Designing a minibinder against an aspartate kinase

The target is aspartate kinase from an Oscillospiraceae bacterium, possibly just one domain of it: MKLDITENVSGVSFNNVPLDRTIMEDTLKIVAEAGINVDMISMTAPTSEIFSFGFTVNDDDIPKLLGVVKVLRDKECVAPMINSGNRKIVIKTDEMKKSVGYAARVFEILNRLNAMILMITTGEDEISVLIRNADADAVCATFEKELK

The starting design is a 93-residue minibinder: SSEFLDFLDENDIVIPVSLMANMPTAELADVMKEFGEFWREKEGTPEEVAKEFQELVKELKEKYKDKIKSFSVAVGKDPELAEELFELFYGLN

This is the structural model for those sequences.
Amino acid sequence: MKLDITENVSGVSFNNVPLDRTIMEDTLKIVAEAGINVDMISMTAPTSEIFSFGFTVNDDDIPKLLGVVKVLRDKECVAPMINSGNRKIVIKTDEMKKSVGYAARVFEILNRLNAMILMITTGEDEISVLIRNADADAVCATFEKELK
Amino acid sequence: SSEFLDFLDENDIVIPVSLMANMPTAELADVMKEFGEFWREKEGTPEEVAKEFQELVKELKEKYKDKIKSFSVAVGKDPELAEELFELFYGLN
């Protein structure tokens, strides 16, 4: 098992967004036009015609992102929450293909450590999590100790 | 794929759609547009919608396989529980 750590990551989240408008699509177009690179993105399945979505940006792009936020407030009447002070942790392992419940063990570790999961993705041989800096050292140490 | 989804179903866990991609943001916007359009046009039972959503995910993973590093899909039987778990696991209150 290998851990890849990316520091200086901010999460940008939009909660309770109406489904019947193209707010997510419009936001991403404006973000792209500002030259901001998005690494991770997430959306919820809608409930009661609302949903939430979020994405990551490198902290170096925060000045550009603040300009995007002003455009979004003016055009769409929405504002995100921006959470700085995070790390992206990527777990790379062949054991996911071989082991039942590998992702469930990752979730169990994060819950046991009371680590706030800002975003999580799973792939064929990797799991990526966005974690607050305050939690990241304990999370990484426990992943190294308990995961194959 | 089914073992992870079976675990989520057995425990009534719903994981939001999340992806990590190495592609220009404009192209990622096109991917997310597919998800937005799907949810706006969806019809059927939660189980039928979940199956159709998983098929969309499979198609997008094939189309973008060299540009998407990871991709998660979780669907459950209880949307209210899904919202609670999303807030718990992703911190996007």

The site centres on the target's strand from Asp39 to Thr44, which pairs with the binder's first strand. The binder's second helix lies against a target helix bearing Met24, Glu25 and Leu28, its second strand meets target Thr121 and Thr122, and its first helix touches the region from Val100 to Phe107.

Every structure here, and every gain, loss or tie, is computed rather than measured. Each trial mutates the incumbent, the best design so far.

What happens with M20Y, T25M and P79Q? The variant ranks lower. On the binder's first strand, Met20 touches target Asp39, Met40, Lys88, Val90 and Ser128, whereas tyrosine reaches only Asp39 and Glu126. On its second helix, Met25 lacks threonine's hydrogen bonds to the backbone of target Ile36 and Val38. Binder Gln79 just grazes target Asn111. Either loss could be responsible.

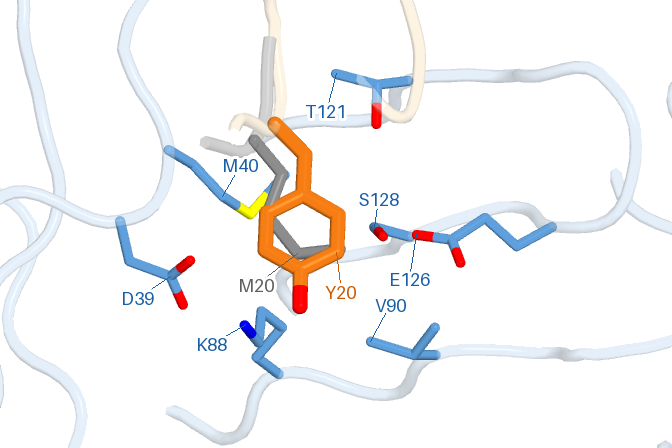
M20Y near target Asp39, Met40 and Glu126, with the old side chain gray, the new one orange and target residues blue. Only one of the repeated predictions is pictured each time, with dashes for its possible hydrogen bonds; the discussion ignores those that don't recur across predictions.

How do A29V, F71M and Y90I fare? Predicted binding is greatly reduced, and no reliable pose emerges. In the incumbent, binder Ala29 rests against target Leu28, Phe71 bonds through its backbone to target Thr122, and Tyr90 has no steady contact. Valine may crowd the helix contact, but the three effects cannot be separated.

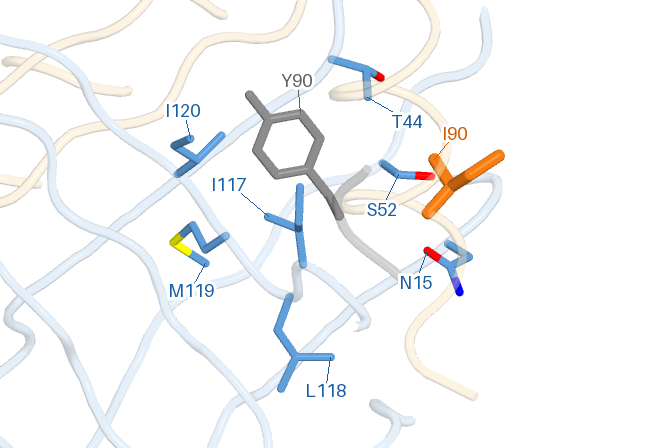
Y90I, laid onto the earlier pose, near target Ser52 and Met119.

What does G36M do alone? Predicted binding is essentially unchanged. Gly36, on the binder's second helix, only brushes target Met24 and Glu25. Methionine nestles against both and reaches target Leu19, Met43 and Phe51 too. There is evidently room here, but filling it brings no clear gain.

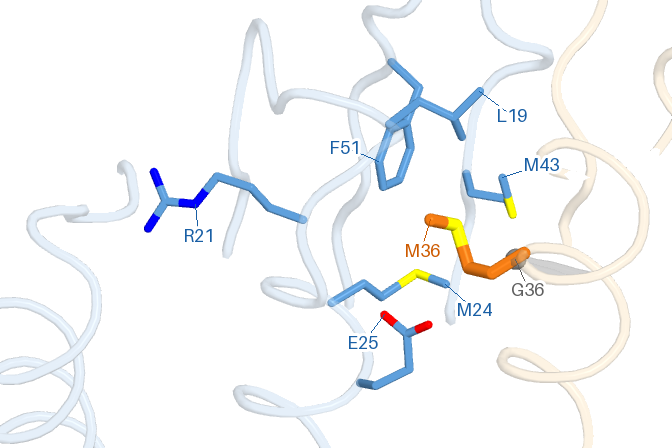
G36M among target Leu19, Met24, Glu25, Met43 and Phe51.

And L28K, W39L and F89L together? They rank about level with the incumbent, which stays. Binder Lys28 trades leucine's packing on target Val38 for hydrogen bonds to the backbone of Val38 and Asp39. Binder Leu39 keeps target Met43 and Pro46 but loses Leu19 and Ala45, while position 89 stays without steady contact. The binder's Ala21 loses its backbone bond and its Val73 gains packing, so gains and losses may cancel.

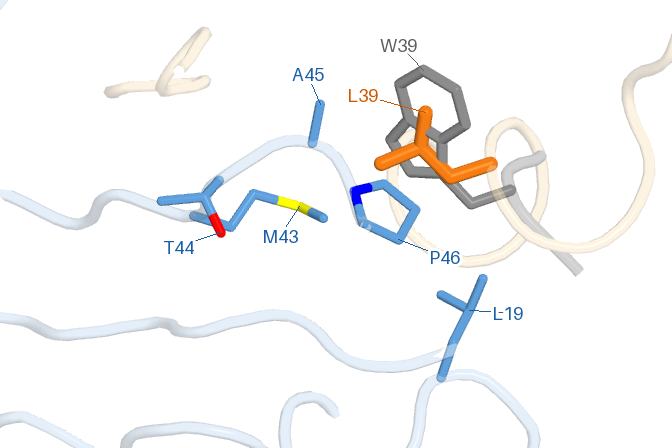
W39L beside target Leu19, Met43, Ala45 and Pro46.

Where do F4E, A29G and R40K lead? The variant comes out far behind in the prediction, with no trustworthy pose. Binder Phe4 covers target Ala103 and Phe107, a greasy patch ill suited to glutamate, and glycine at 29 removes the methyl touching target Leu28. Binder Arg40 forms a salt bridge with target Glu25 and bonds to the backbone of target Leu19 and Arg21. Lysine keeps the charge but may not manage that network.

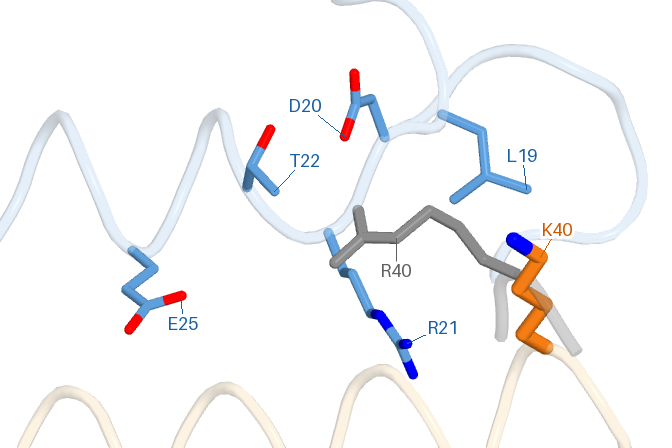
R40K near target Leu19, Arg21 and Glu25.

What about E3R, L19P and R40N? By the model, this design is much less likely to bind, and its placement is uncertain. Binder Leu19 pairs with target Ile41 through the backbone, and proline lacks the amide hydrogen such pairing uses. Asparagine at 40 cannot form the salt bridge, and E3R reverses a charge beside target Val100. Any of these might contribute.

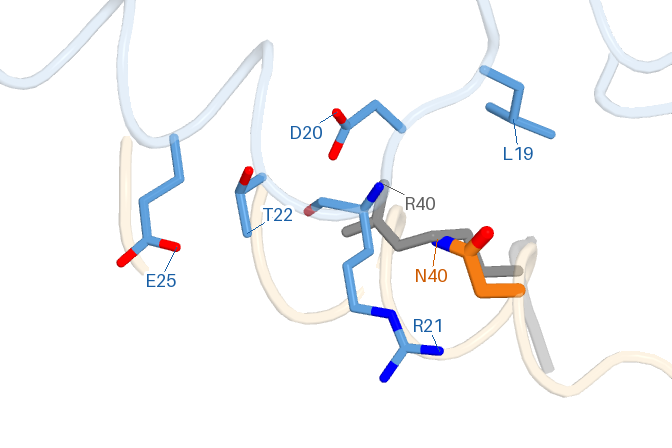
R40N near target Leu19, Arg21 and Glu25.

What follows from T25K by itself? It ranks far lower, with no dependable pose, and here one mutation is responsible. Binder Thr25 fits against target Ala32 and Val38 while bonding to the backbone of Ile36 and Val38. A long, charged lysine probably cannot reproduce that close fit of a short hydroxyl-bearing side chain.

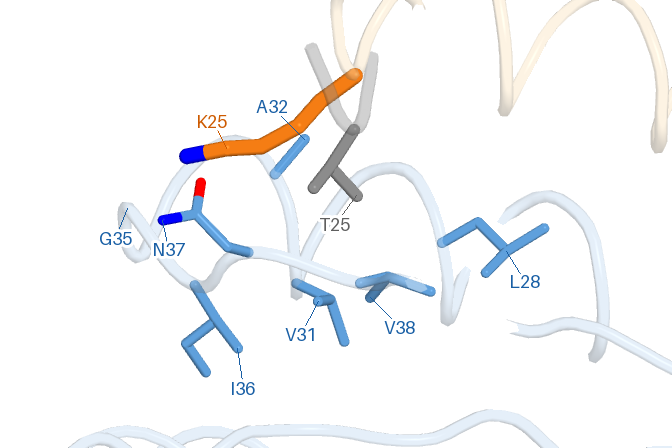
T25K beside target Ala32, Ile36 and Val38.

How does the model judge E3K, F71K and F89M? Predicted binding falls sharply, and the complex cannot be placed with confidence. Binder Glu3 touches target Val100, Phe71 bonds to target Thr122 only through its backbone, and Phe89 has no steady contact. These contacts explain little, though replacing aromatic rings could disturb the binder's own fold.

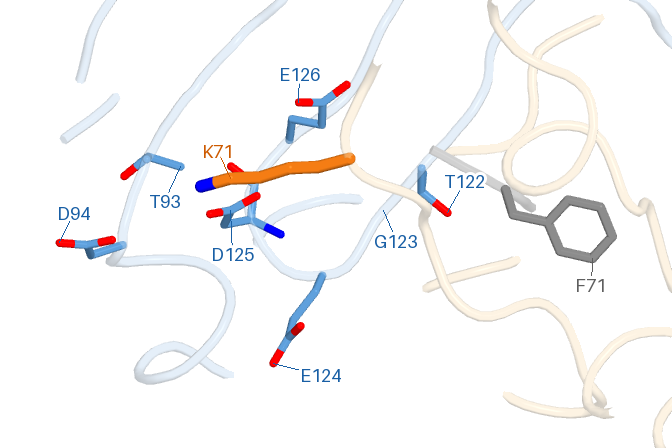
F71K, laid onto the earlier pose, near target Thr122, Gly123 and Glu124.

What comes of P16L, T25V and K33N? The design comes out behind in the prediction, without a convincing pose. Binder Pro16 lies on target Thr44, and binder Lys33 against target Glu25, whose charge asparagine cannot complement. Valine at 25 has threonine's shape without its hydroxyl, which fits a need for those hydrogen bonds but does not prove it.

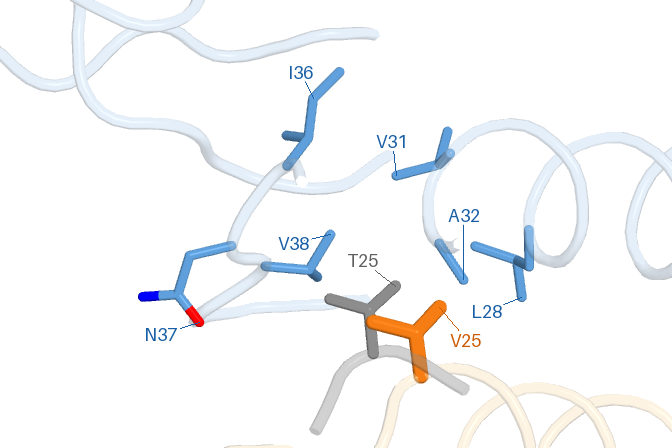
T25V beside target Ala32, Ile36 and Val38.

Consider A21N, M32V and S72Y: which way do they go? The variant ranks much lower and finds no settled pose. Binder Met32 reaches target Met24, Leu28, Ile41 and Met43, a hydrophobic cluster that short valine would struggle to span. Yet the binder also changes at Ala21, paired with target Asp39, and gains bulk at Ser72, beside target Thr121, so the cause is unresolved.

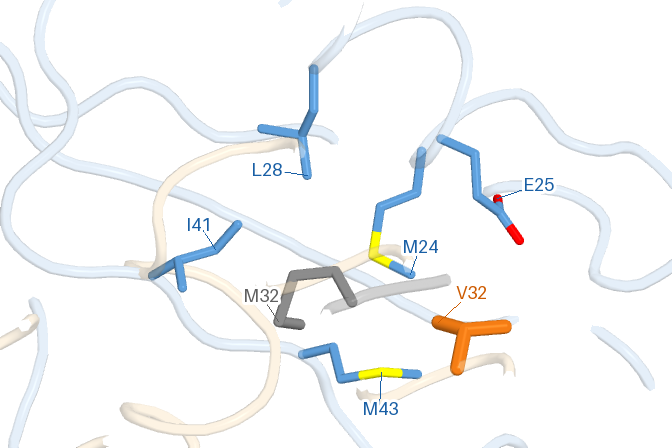
M32V, laid onto the earlier pose, among target Met24, Leu28, Ile41 and Met43.

What is the effect of E3S, M32L and K33E? Binding becomes far less likely, by the model, and no credible pose appears. Branched leucine may fit the cluster less well than flexible methionine, while glutamate at binder position 33 would face the like charge of target Glu25. Serine also shortens the side chain touching target Val100.

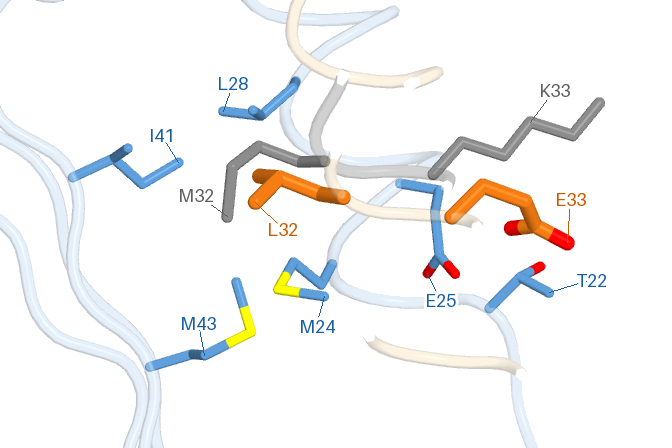
M32L and K33E near target Met24, Glu25, Leu28 and Met43.

How about F7D, P79N and N93R? The prediction is close to a tie, so the starting design remains the incumbent. The pose shifts, and binder position 7 exchanges target Ala104 for Asn15. Binder Asn79 skims target Phe107 and Asn111, and Arg93 finds no steady partner. The first helix's contact with Ala104 thus seems dispensable.

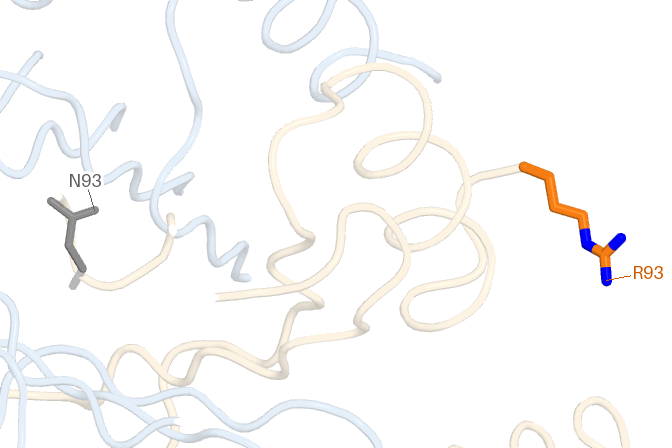
N93R, with the old binder laid onto the new pose and no target residue close enough to draw.

What does A21V do on its own? It ranks far higher and becomes the incumbent. Binder Val21 keeps the backbone bond to target Asp39 and adds side-chain packing against it, while the pose shifts. One small contact hardly explains so large a gain. Valine favors strand geometry, so it may also steady this end of the paired strand.

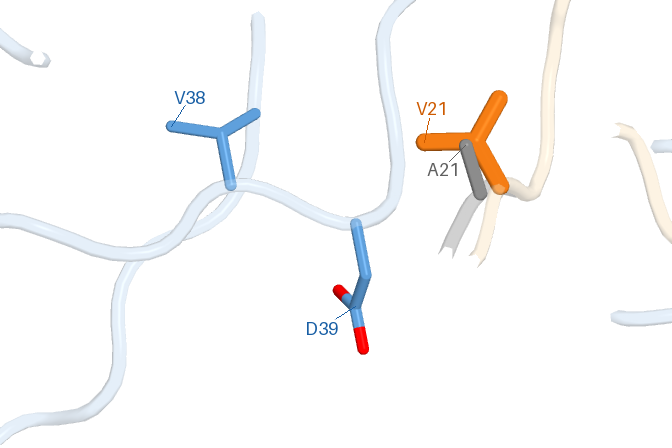
A21V beside target Val38 and Asp39.

With Val21 in place, how do S72Q, F86L and F89H fare? Predicted binding is reduced. Binder Ser72 now lightly touches target Ile120, Thr121 and Thr122, and glutamine retains only a faint touch on Thr122. Binder positions 86 and 89 have no steady contact before or after, so the interface offers little explanation.

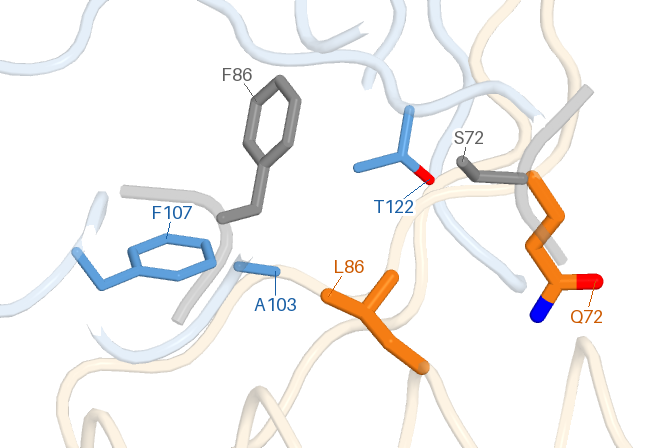
F86L and S72Q, with the old binder laid onto the new pose, near target Ala103, Phe107 and Thr122.

What happens when the first strand takes P16I, L19M and M20R? This design comes out ahead in the prediction, and all three mutations are carried forward. Binder Arg20 forms a salt bridge with target Glu126 and a hydrogen bond to Ser128, despite the like charge of nearby Lys88. Binder Met19 preserves the pairing with target Ile41, and Ile16 only grazes the target strand. The pose shifts, bringing the binder's first helix onto target Pro46 and Thr47, though binder Ser18 loses its bond to target Ser42. Arginine is a plausible contributor, but the credit belongs to the set.

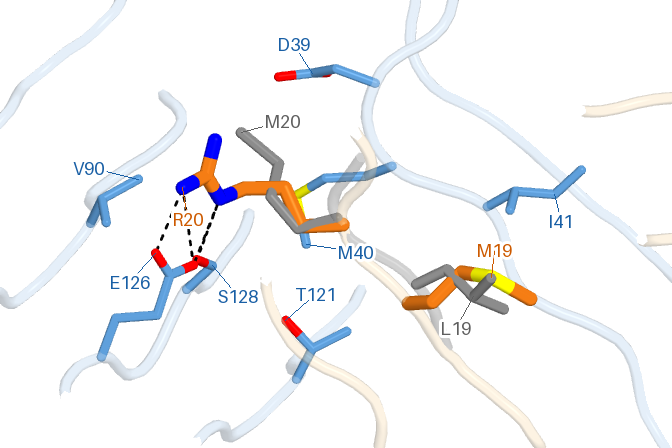
M20R and L19M near target Asp39, Ile41, Glu126 and Ser128.

And S18W, S70I and E83Y? The variant ranks below the incumbent. Binder Trp18 leaves target Thr121 for Ser42, Met119 and Ile120. Binder Ser70 hydrogen-bonds to target Thr121 and Glu126, but isoleucine makes no steady contact, and neighboring Phe71 loses its backbone bond to target Thr122. Binder position 83 stays uninvolved. The lost polar contacts probably outweigh the new packing.

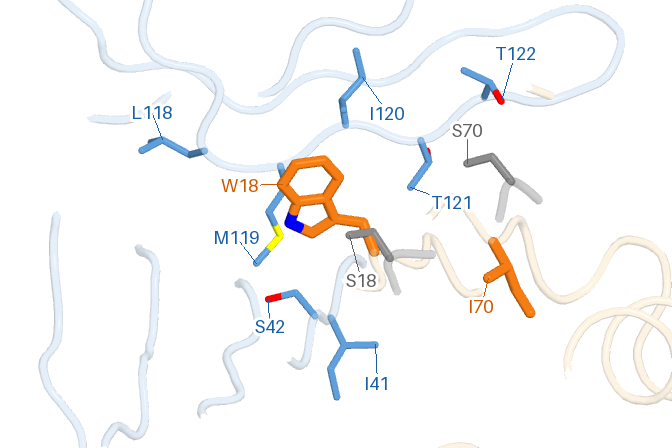
S18W and S70I near target Ser42, Met119, Thr121 and Thr122.

Where do L8I, I13V and F71L leave the design? Predicted binding is improved, making this the new incumbent. Binder Leu71 keeps the backbone bond to target Thr122, and adjacent Ser72 now packs against that threonine and bonds to its backbone. Binder Ile8 just brushes target Pro46 and Thr47, and Val13 has no steady contact. Together these conservative mutations may seat the second strand better.

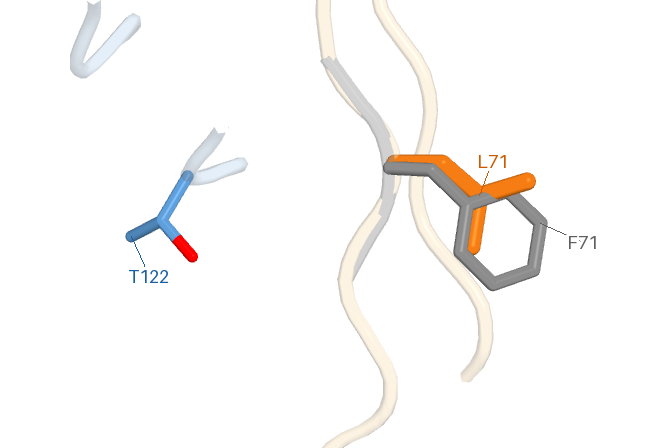
F71L beside target Thr122.

What do L5V, T25L and G36A bring? The variant falls far behind in the prediction. Binder Leu25 packs more widely, reaching target Phe55, but threonine's side-chain hydrogen bonds give way to a backbone bond with target Ile36. Binder Val5 loses target Pro46, Ala36 meets target Met24, and the pose shifts. Extra packing apparently cannot replace the hydroxyl, though the accompanying mutations may share the blame.

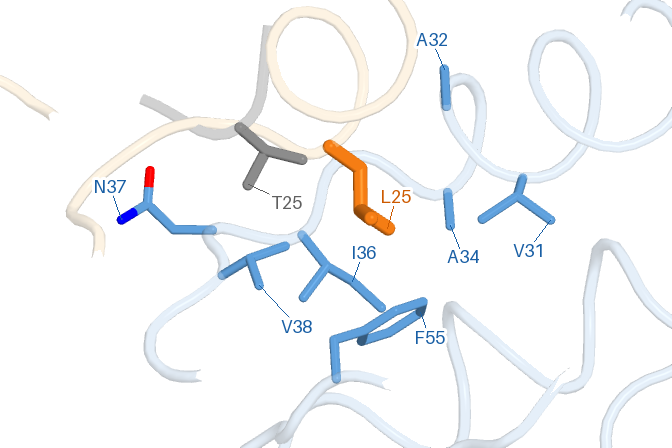
T25L among target Val31, Ala32, Ile36, Val38 and Phe55.

The best design overall carries L8I, I13V, P16I, L19M, M20R, A21V and F71L, and ranks far above the start with a confidently predicted interface: SSEFLDFIDENDVVIIVSMRVNMPTAELADVMKEFGEFWREKEGTPEEVAKEFQELVKELKEKYKDKIKSLSVAVGKDPELAEELFELFYGLN

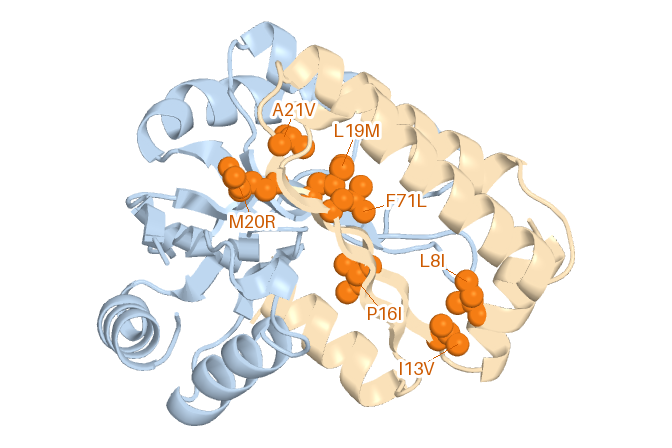
The final complex, with the target pale blue, the binder pale orange and side chains that differ from the start as orange spheres.

So what does this target want? The predictions favor a binder strand whose positions 15, 17, 19 and 21 pair with target Ala45, Met43, Ile41 and Asp39. Valine at 21 is the one gain traced to a single mutation, and arginine at 20 suits target Glu126 and Ser128.

On the binder's second helix, they favor small, polar Thr25, since every variant replacing it ranks lower. They also favor keeping Ala29 against target Leu28, flexible Met32 in the hydrophobic cluster, and positive Lys33 and Arg40 by target Glu25, although these were changed only in combinations. On the second strand, serines at 70 and 72 flank hydrophobic Leu71 and hydrogen-bond around target Thr121 and Thr122. Binder Leu88, Phe89 and Tyr90 add packing in the final pose, including Phe89 on target Leu118 and Met119.

The predictions argue against proline at binder position 19, negative charge facing target Glu25, and trading well-placed hydroxyls for hydrophobic bulk, since more contact alone does not make a design rank higher.